The binder covered a largely helical surface of the Chb operon repressor from Lachnospiraceae, where tyrosines and charged side chains lay beside short loops with exposed backbone. It was a nanobody of 117 residues that reached this surface with all three CDR loops and part of its framework. Every structure described here, and every verdict on whether an edit helped, harmed or spared binding, came from computation rather than measurement.

Target sequence: MKRIKHVREHLVQDMEHRTNLKELALEHNLSLTQLKDGFRQIYGESPYAYLRSYKMHRAAQLLRQSDKKISEIALEMGYQNPSKFSEAFHAVIGCRPSAYRKEKK

Starting nanobody: EVQLVESGGGLVQPGGSLRLSCAASGGTYPVNQMGWFRQAPGKEREFVAAILFFDGRTAYADSVKGRFTISADNSKNTAYLQMNSLKPEDTAVYYCAKNSGGSYDDWGQGTLVTVSS

Co-folded model of the target and the binder:
Amino acid sequence: MKRIKHVREHLVQDMEHRTNLKELALEHNLSLTQLKDGFRQIYGESPYAYLRSYKMHRAAQLLRQSDKKISEIALEMGYQNPSKFSEAFHAVIGCRPSAYRKEKK
Amino acid sequence: EVQLVESGGGLVQPGGSLRLSCAASGGTYPVNQMGWFRQAPGKEREFVAAILFFDGRTAYADSVKGRFTISADNSKNTAYLQMNSLKPEDTAVYYCAKNSGGSYDDWGQGTLVTVSS
């Protein structure tokens, strides 16, 4: 669906994805159910799960391409608690952020 | 239920190459993410690589970066692992896994890769 692809673009562009899906659905003339069902049919995951995986892969890129502290990257991904960021990263990627960077730090 | 089948393992000399495949079947929805893991005898399973099917983003363990390339074919729900410049340290059973909802919940049975002179 064309509208679901636009929802995806908004979802991954907005760094503050604390915005609830109901508001995002309304912006695109979708019910919440239509958004969730359409997103899963096209992208295989719920919108929040999709965004979580997207963010962790963005974080993986930053870990290798910058010297930013893990705590700074966590904040950029919307995680106030670095431990929760590390748990999410491990669950999505398969190793911890420090191991991914392969740094003594 | 989703079934994952790995293929492409085998015996290869150091410096050689192998290409692993992992095909997902039986699922209701498209695959968004798969990863490869490996386990050598007496060691814990370790992360190798992961890919987002729809974004094309990849992640690699440092030990394989530059030598291994993960890719995906969305139309076949299949991930591939091209392994080049193989070393004896790469000897392991390689497992693919499907990530669902931010967790690796579905796993293949594994394919053995042996790198030996």

Residues are numbered sequentially along each chain, not by an antibody scheme. All edits were made to the binder, each round beginning from the running best, initially the starting nanobody.

## Round 1: Leu52 and Gly102

Swapping in arginine in place of Leu52 and asparagine in place of Gly102 gave a much weaker predicted binder. Leu52, in CDR2, had rested against the target's Ser53 and His57, while Gly102, in CDR3, only grazed the surface. The variant could not be placed reliably. A long, charged side chain may have fitted the leucine's site poorly, but neither edit was tested alone.

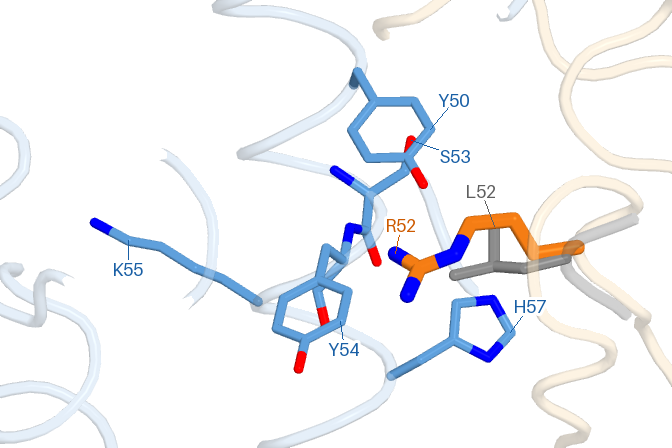
Arginine in place of Leu52, overlaid on the earlier pose near target Ser53 and His57, with the old side chain gray, the new one orange and target residues blue. In every panel, a dashed line is a polar contact in that particular model; only those that persist from model to model count as bonds in the text.

## Round 2: Tyr29 and Asp55

Arginine in place of Tyr29, together with asparagine in place of Asp55, appeared to compromise predicted binding severely. Tyr29, in CDR1, had lain against target Arg40, Gln41 and Gly44. Asp55, in CDR2, had formed a salt bridge with target Arg8 and a hydrogen bond to Tyr50. No dependable pose emerged, and either the new positive charge near Arg40 or the loss of Arg8's partner could have been responsible.

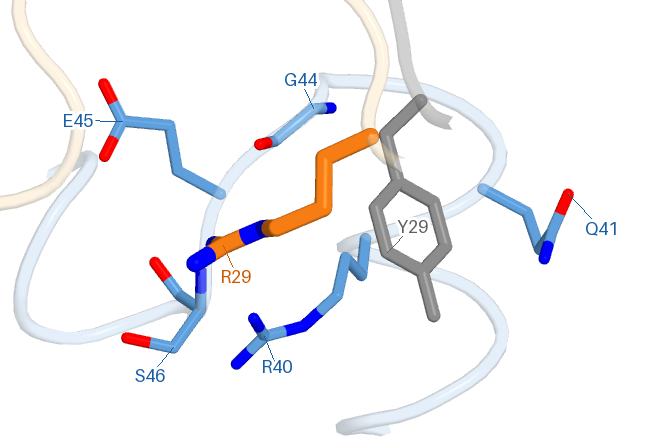
Arginine in place of Tyr29, superimposed on the earlier pose beside target Arg40, Gln41 and Gly44.

## Round 3: Asn32

For the variant with lysine in place of Asn32, binding was expected to be far weaker than the running best's. This CDR1 asparagine had touched target Glu45 and Tyr50. Although lysine might have paired with the glutamate, the complex became too uncertain to interpret, suggesting that the site did not accommodate a long, charged side chain.

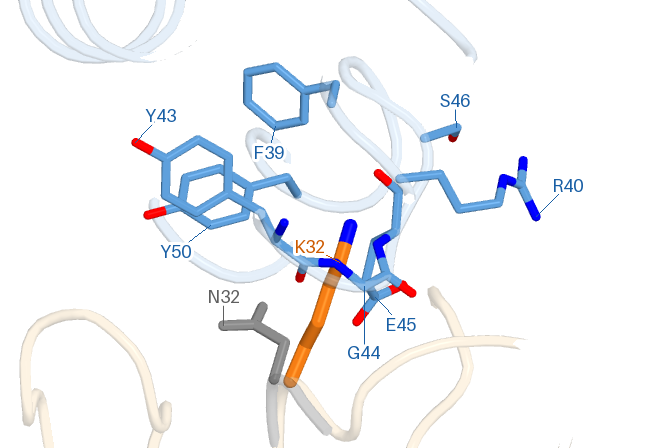
Lysine in place of Asn32, overlaid on the earlier pose near target Glu45 and Tyr50.

## Round 4: Tyr29

Phenylalanine in place of Tyr29 was predicted to be strongly unfavorable. The edit removed only a hydroxyl from the ring lying against target Arg40, Gln41 and Gly44, yet no credible binding arrangement remained. The tyrosine had shown no hydrogen bond to the target, so its contacts did not explain the loss.

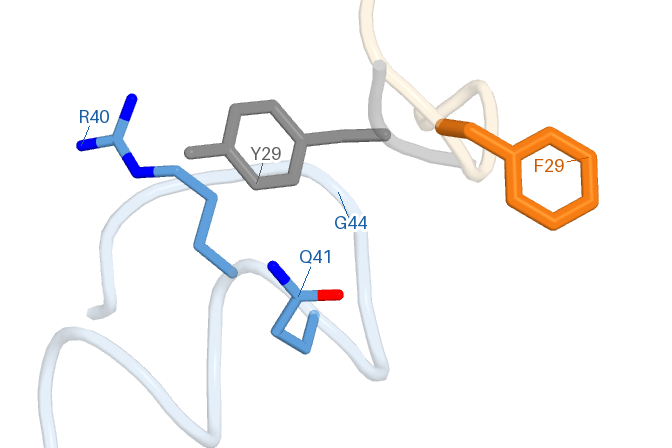
Phenylalanine in place of Tyr29, set on the earlier pose with target Arg40, Gln41 and Gly44.

## Round 5: Ile51 and Ser103

With phenylalanine in place of Ile51 and arginine in place of Ser103, the nanobody likely ranked far below the running best as a binder. Ile51, in CDR2, had merely brushed target His57, and Ser103, in CDR3, target Ala91. Such faint contacts did not account for the absence of a reliable pose, though either larger side chain might have disturbed its loop.

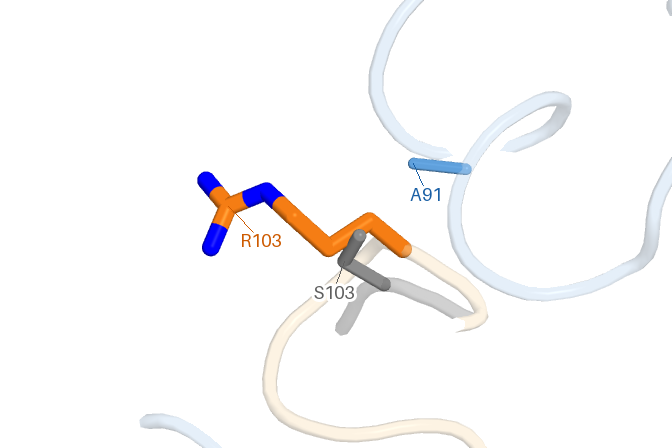
Arginine in place of Ser103, overlaid on the earlier pose near target Ala91.

## Round 6: Phe54

The modelled interaction with the target benefited from isoleucine in place of Phe54. Both side chains leaned on target Tyr43 from CDR2, so this contact did not require an aromatic ring. Elsewhere, the binder's Gln33 gained a hydrogen bond to target His57, perhaps because the smaller, branched residue let the binder settle differently. This variant became the running best.

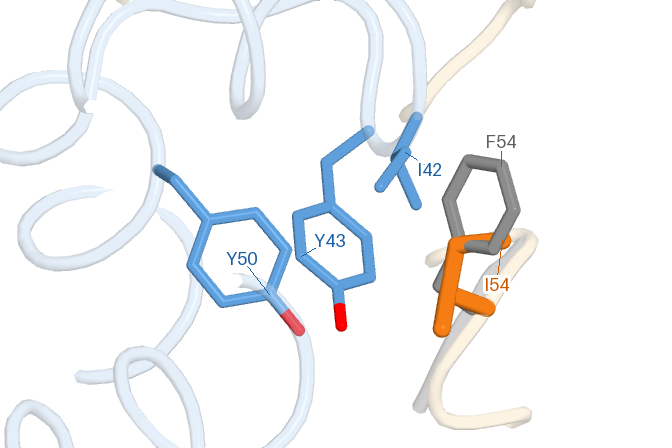
Isoleucine in place of Phe54, with target Ile42, Tyr43 and Tyr50.

## Round 7: Pro30

Swapping in leucine in place of Pro30 left a far weaker binder in the prediction. The proline had sat against target Gln41, whereas the variant had no trustworthy position on the target. Proline restricts the backbone, and it may have held CDR1 in a shape that leucine could not maintain.

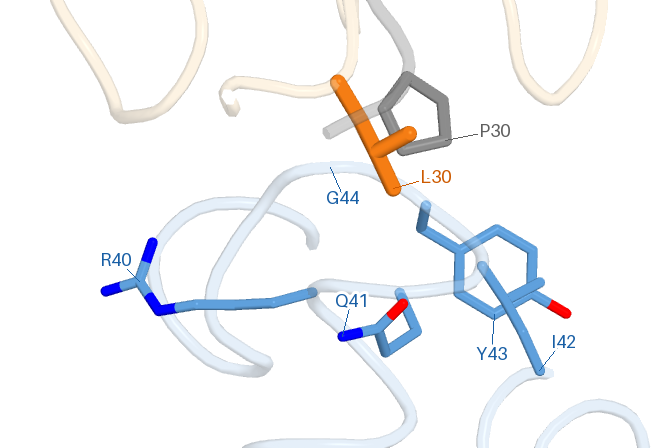
Leucine in place of Pro30, superimposed on the earlier pose near target Gln41 and Gly44.

## Round 8: Arg57

Leucine in place of Arg57 appeared to boost predicted binding. The CDR2 arginine had hydrogen-bonded to target Tyr54 and Gln61 while lying along Tyr54 and His57. Leucine gave up those bonds but nestled against target Tyr54, His57 and Arg58. A compact nonpolar group plausibly suited the rings while avoiding a positive charge near Arg58. The edit was carried forward alongside Ile54.

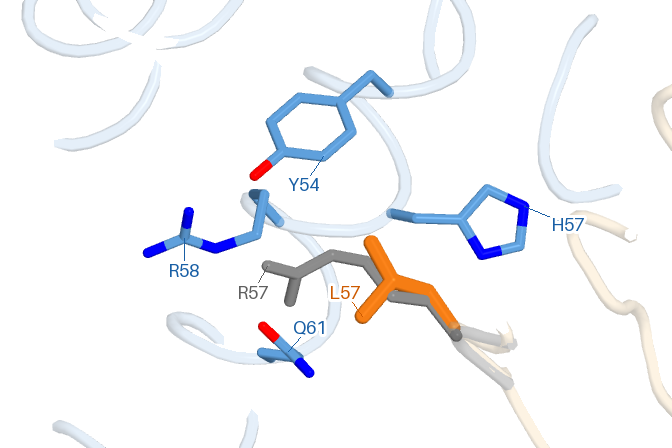
Leucine in place of Arg57, among target Tyr54, His57, Arg58 and Gln61.

## Round 9: Gln33 and Leu57

For the variant with alanine in place of Gln33 and tyrosine in place of Leu57, expected binding fell far short of the running best's. Gln33, in CDR1, had hydrogen-bonded to target His57 and the backbone of Val92, which alanine's methyl group cannot do. Tyrosine may also have crowded the leucine's site. The pose was unresolved, and the two effects could not be separated.

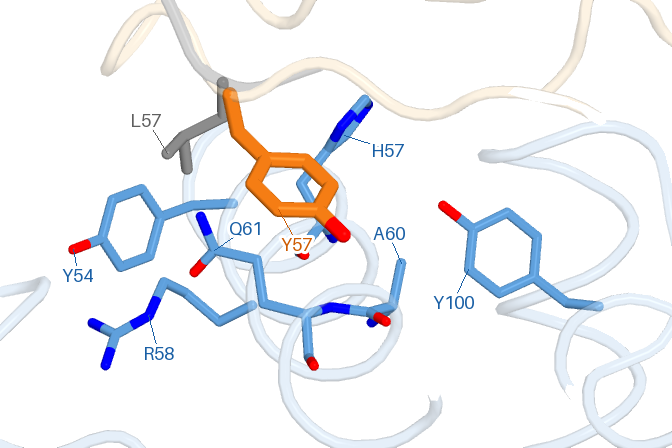
Tyrosine in place of Leu57, overlaid on the earlier pose near target Tyr54, His57 and Arg58.

## Round 10: Asn32 and Phe53

Leucine in place of Asn32, combined with methionine in place of Phe53, was computed to be favorable. Leu32 kept the contacts with target Glu45 and Tyr50 and also reached Ser53, while neither residue at CDR2 position 53 touched the target consistently. The binder's Lys98 gained a salt bridge to target Glu45 as Gly101 lost its backbone hydrogen bond there. Binder Pro30 met target Gly44, Asp55 shifted its packing from Tyr54 to Tyr50, and Leu52 left Ser53.

Leucine, shorter than lysine and uncharged, may have suited the surface beside Tyr50, but an indirect contribution from methionine could not be excluded. Both edits entered the running best.

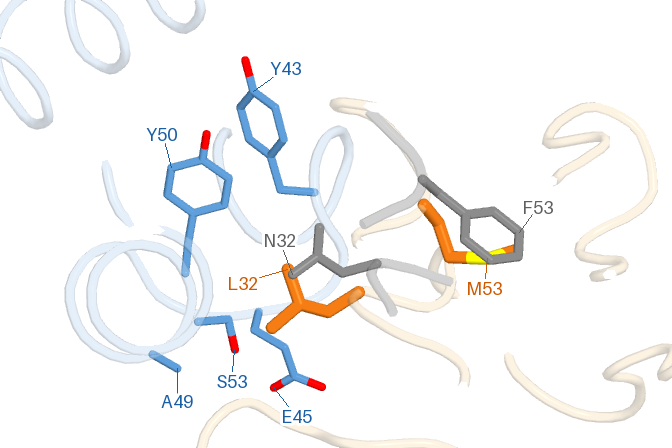
Leucine in place of Asn32 and methionine in place of Phe53, with target Glu45, Tyr50 and Ser53.

## Round 11: Tyr29 and Ser100

With tryptophan in place of Tyr29 and aspartate in place of Ser100, the nanobody likely ranked alongside the running best, which was retained. Tryptophan preserved the contacts with target Arg40 and Gln41. In CDR3, serine had rested on target Glu45, whereas aspartate only skimmed Glu45 and Ala49. The binder's Lys98 lost its salt bridge, possibly because of the added negative charge. Tryptophan and tyrosine both have a polar group that phenylalanine lacks, although no contact showed that this mattered.

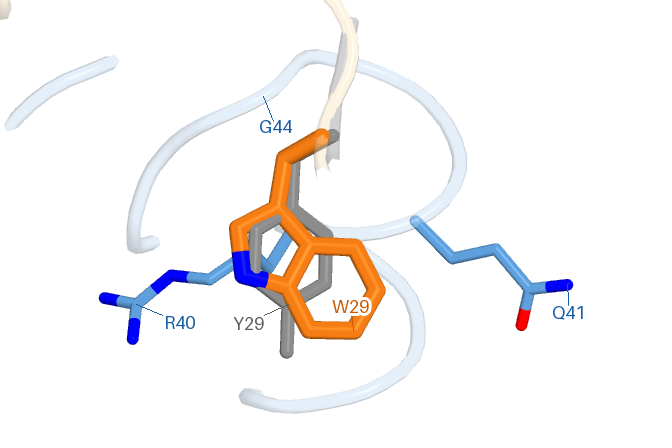
Tryptophan in place of Tyr29, beside target Arg40, Gln41 and Gly44.

## Round 12: Gln33

The predicted interaction suffered greatly with arginine in place of Gln33. The glutamine had lain against target His57 and hydrogen-bonded to both that residue and the Val92 backbone. No convincing complex was obtained with arginine, whose extra length and charge probably could not reproduce the neutral amide's geometry.

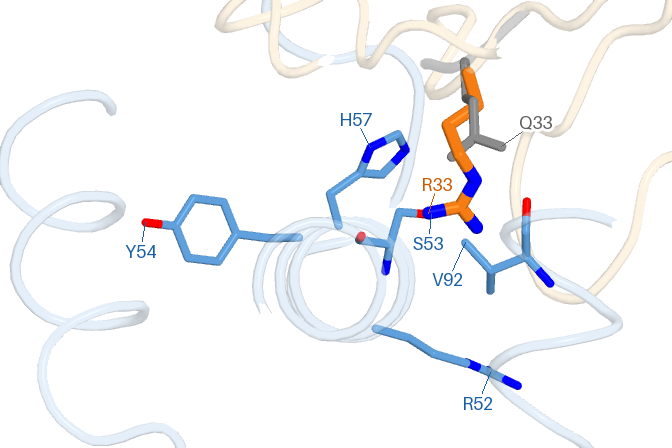
Arginine in place of Gln33, overlaid on the earlier pose near target His57 and Val92.

## Round 13: Leu57

Swapping in lysine in place of Leu57 produced a much weaker modelled binder. Leucine had covered target Tyr54 and His57, but lysine found no lasting partner and the whole binder shifted. A positive charge near target Arg58 may have been unwelcome. The earlier arginine had held its place, however, perhaps through hydrogen bonds that lysine did not make.

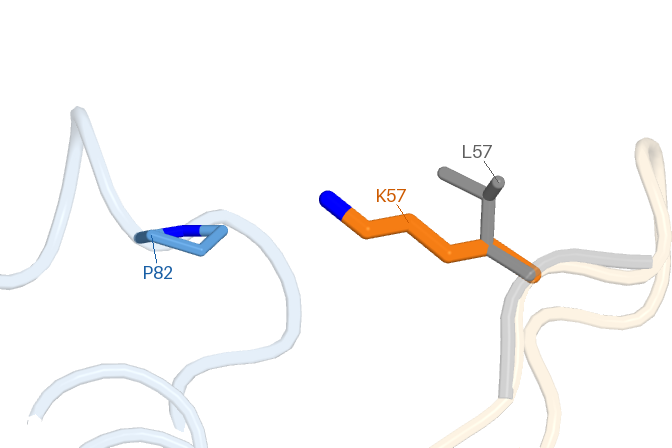
Lysine in place of Leu57, with the old binder laid onto the new pose and target Pro82 drawn.

## Round 14: Asn99

Histidine in place of Asn99 appeared to compromise predicted binding. This CDR3 asparagine had hydrogen-bonded to the backbone of target Ala91 and Val92. Histidine kept the Ala91 bond but merely pressed against Val92. The binder also lost the Lys98 salt bridge to target Glu45 and the packing of Tyr104 against target Ile93, suggesting that the bulkier ring had unsettled the loop.

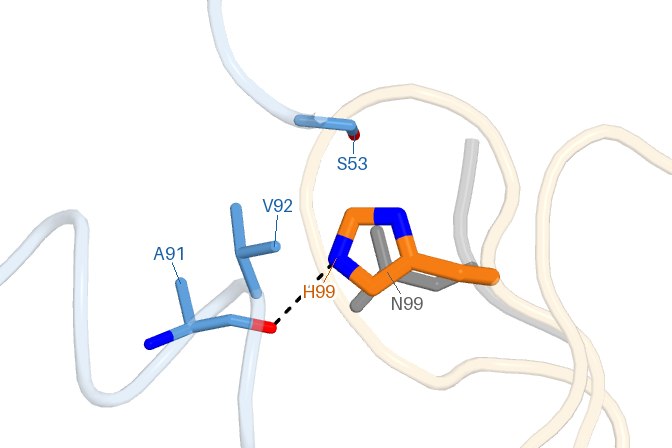
Histidine in place of Asn99, with target Ser53, Ala91 and Val92.

## Round 15: Leu52 and Ala59

For the variant with phenylalanine in place of Leu52 and histidine in place of Ala59, binding was expected to be far weaker. Phe52 added target Tyr50 and Ser53 to the leucine's contacts with Tyr54 and His57. His59 kept alanine's contacts with target Ile93 and Tyr100, reached Ala60, and hydrogen-bonded to His57 and Tyr100.

However, binder Asp55 no longer lay against target Tyr50, Leu57 left target Tyr54, and Tyr60 lost its backbone hydrogen bond to target Tyr100. One or both larger CDR2 residues may have gained contacts by displacing their neighbours.

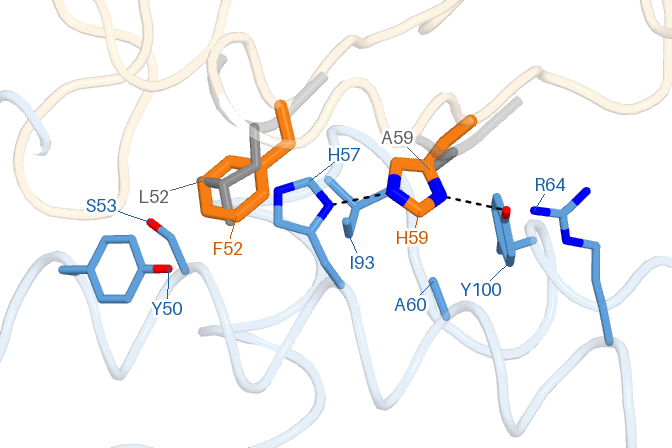
Histidine in place of Ala59 and phenylalanine in place of Leu52, with target Tyr50, His57, Ile93 and Tyr100.

## Round 16: Ser103

Glycine in place of Ser103 had no appreciable predicted effect and was not kept. Both residues made only glancing contact with target Ala91, so the serine hydroxyl probably contributed little.

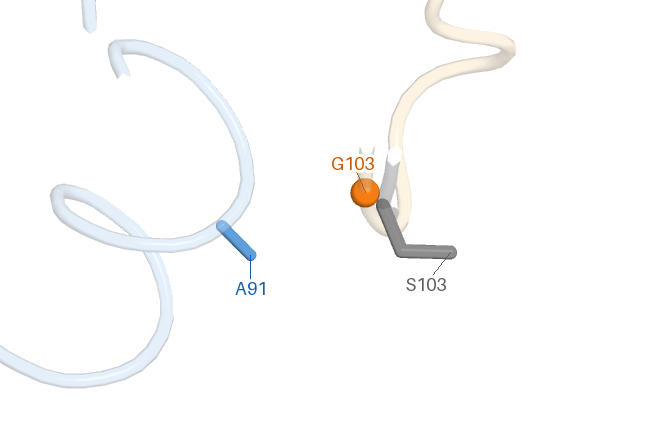
Glycine in place of Ser103, near target Ala91.

## Round 17: Thr58

With histidine in place of Thr58, the nanobody likely ranked level with the running best as a binder. Either CDR2 residue scarcely reached target His57, which suggested room for the ring but little for it to engage. Threonine was retained.

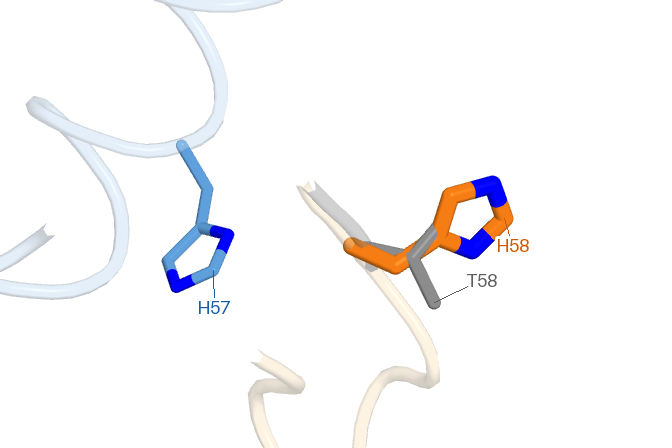
Histidine in place of Thr58, near target His57.

## Round 18: Ser100

The computed interaction was essentially unaffected by histidine in place of Ser100. Serine's contact with target Glu45 gave way to a light touch on Glu45 and Ala49, much as with aspartate. The position seemed tolerant, and the running best stood.

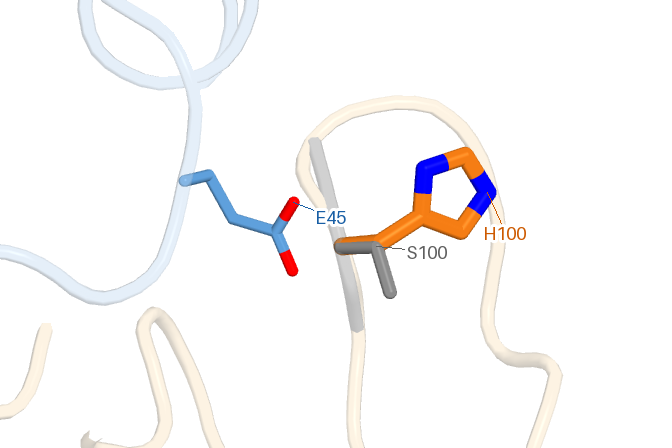
Histidine in place of Ser100, beside target Glu45.

## What the target asked of a binder

The best design overall came from round 10 and carried Leu32, Met53, Ile54 and Leu57. Its interface was confidently modelled, and its predicted binding was far better than the starting nanobody's.

Final nanobody: EVQLVESGGGLVQPGGSLRLSCAASGGTYPVLQMGWFRQAPGKEREFVAAILMIDGLTAYADSVKGRFTISADNSKNTAYLQMNSLKPEDTAVYYCAKNSGGSYDDWGQGTLVTVSS

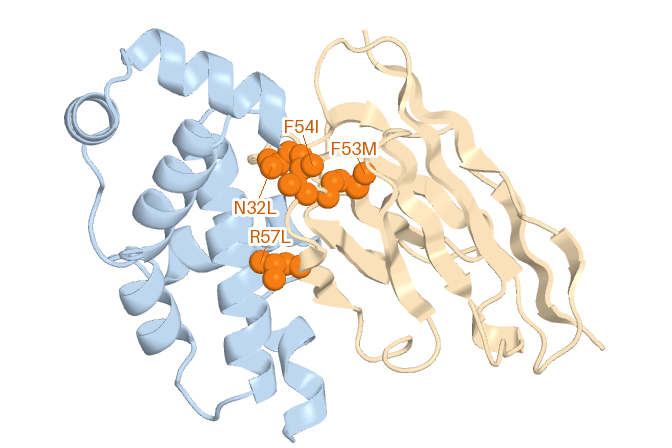
The final complex, with the target pale blue, the binder pale orange and the side chains that differ from the start as orange spheres.

The predictions favored moderately sized aliphatic side chains against the target's aromatic residues: binder Ile54 on Tyr43, Leu52 and Leu57 on Tyr54 and His57, and Leu32 on Tyr50, though that last edit was assessed only with Met53. They also favored keeping neutral amides, with binder Gln33 bonding to target His57 and the Val92 backbone, and Asn99 to the backbone of Ala91 and Val92. Near target Gln41, the binder fared best with proline at position 30 and tyrosine, or possibly tryptophan, at 29.

The modelled interface further relied on binder Phe47, Ala59 and Tyr104 around target Ile93, and included salt bridges from binder Asp55, Lys65 and Lys98 to target Arg8, Glu103 and Glu45, respectively. None of these binder residues was edited alone. Binder positions 58, 100 and 103 accepted some substitutions without gain. The predictions argued against lysine at binder position 32 or 57, arginine at 33, phenylalanine at 29, leucine at 30, histidine at 99, and enlarging 52 and 59 together, even when that created new contacts.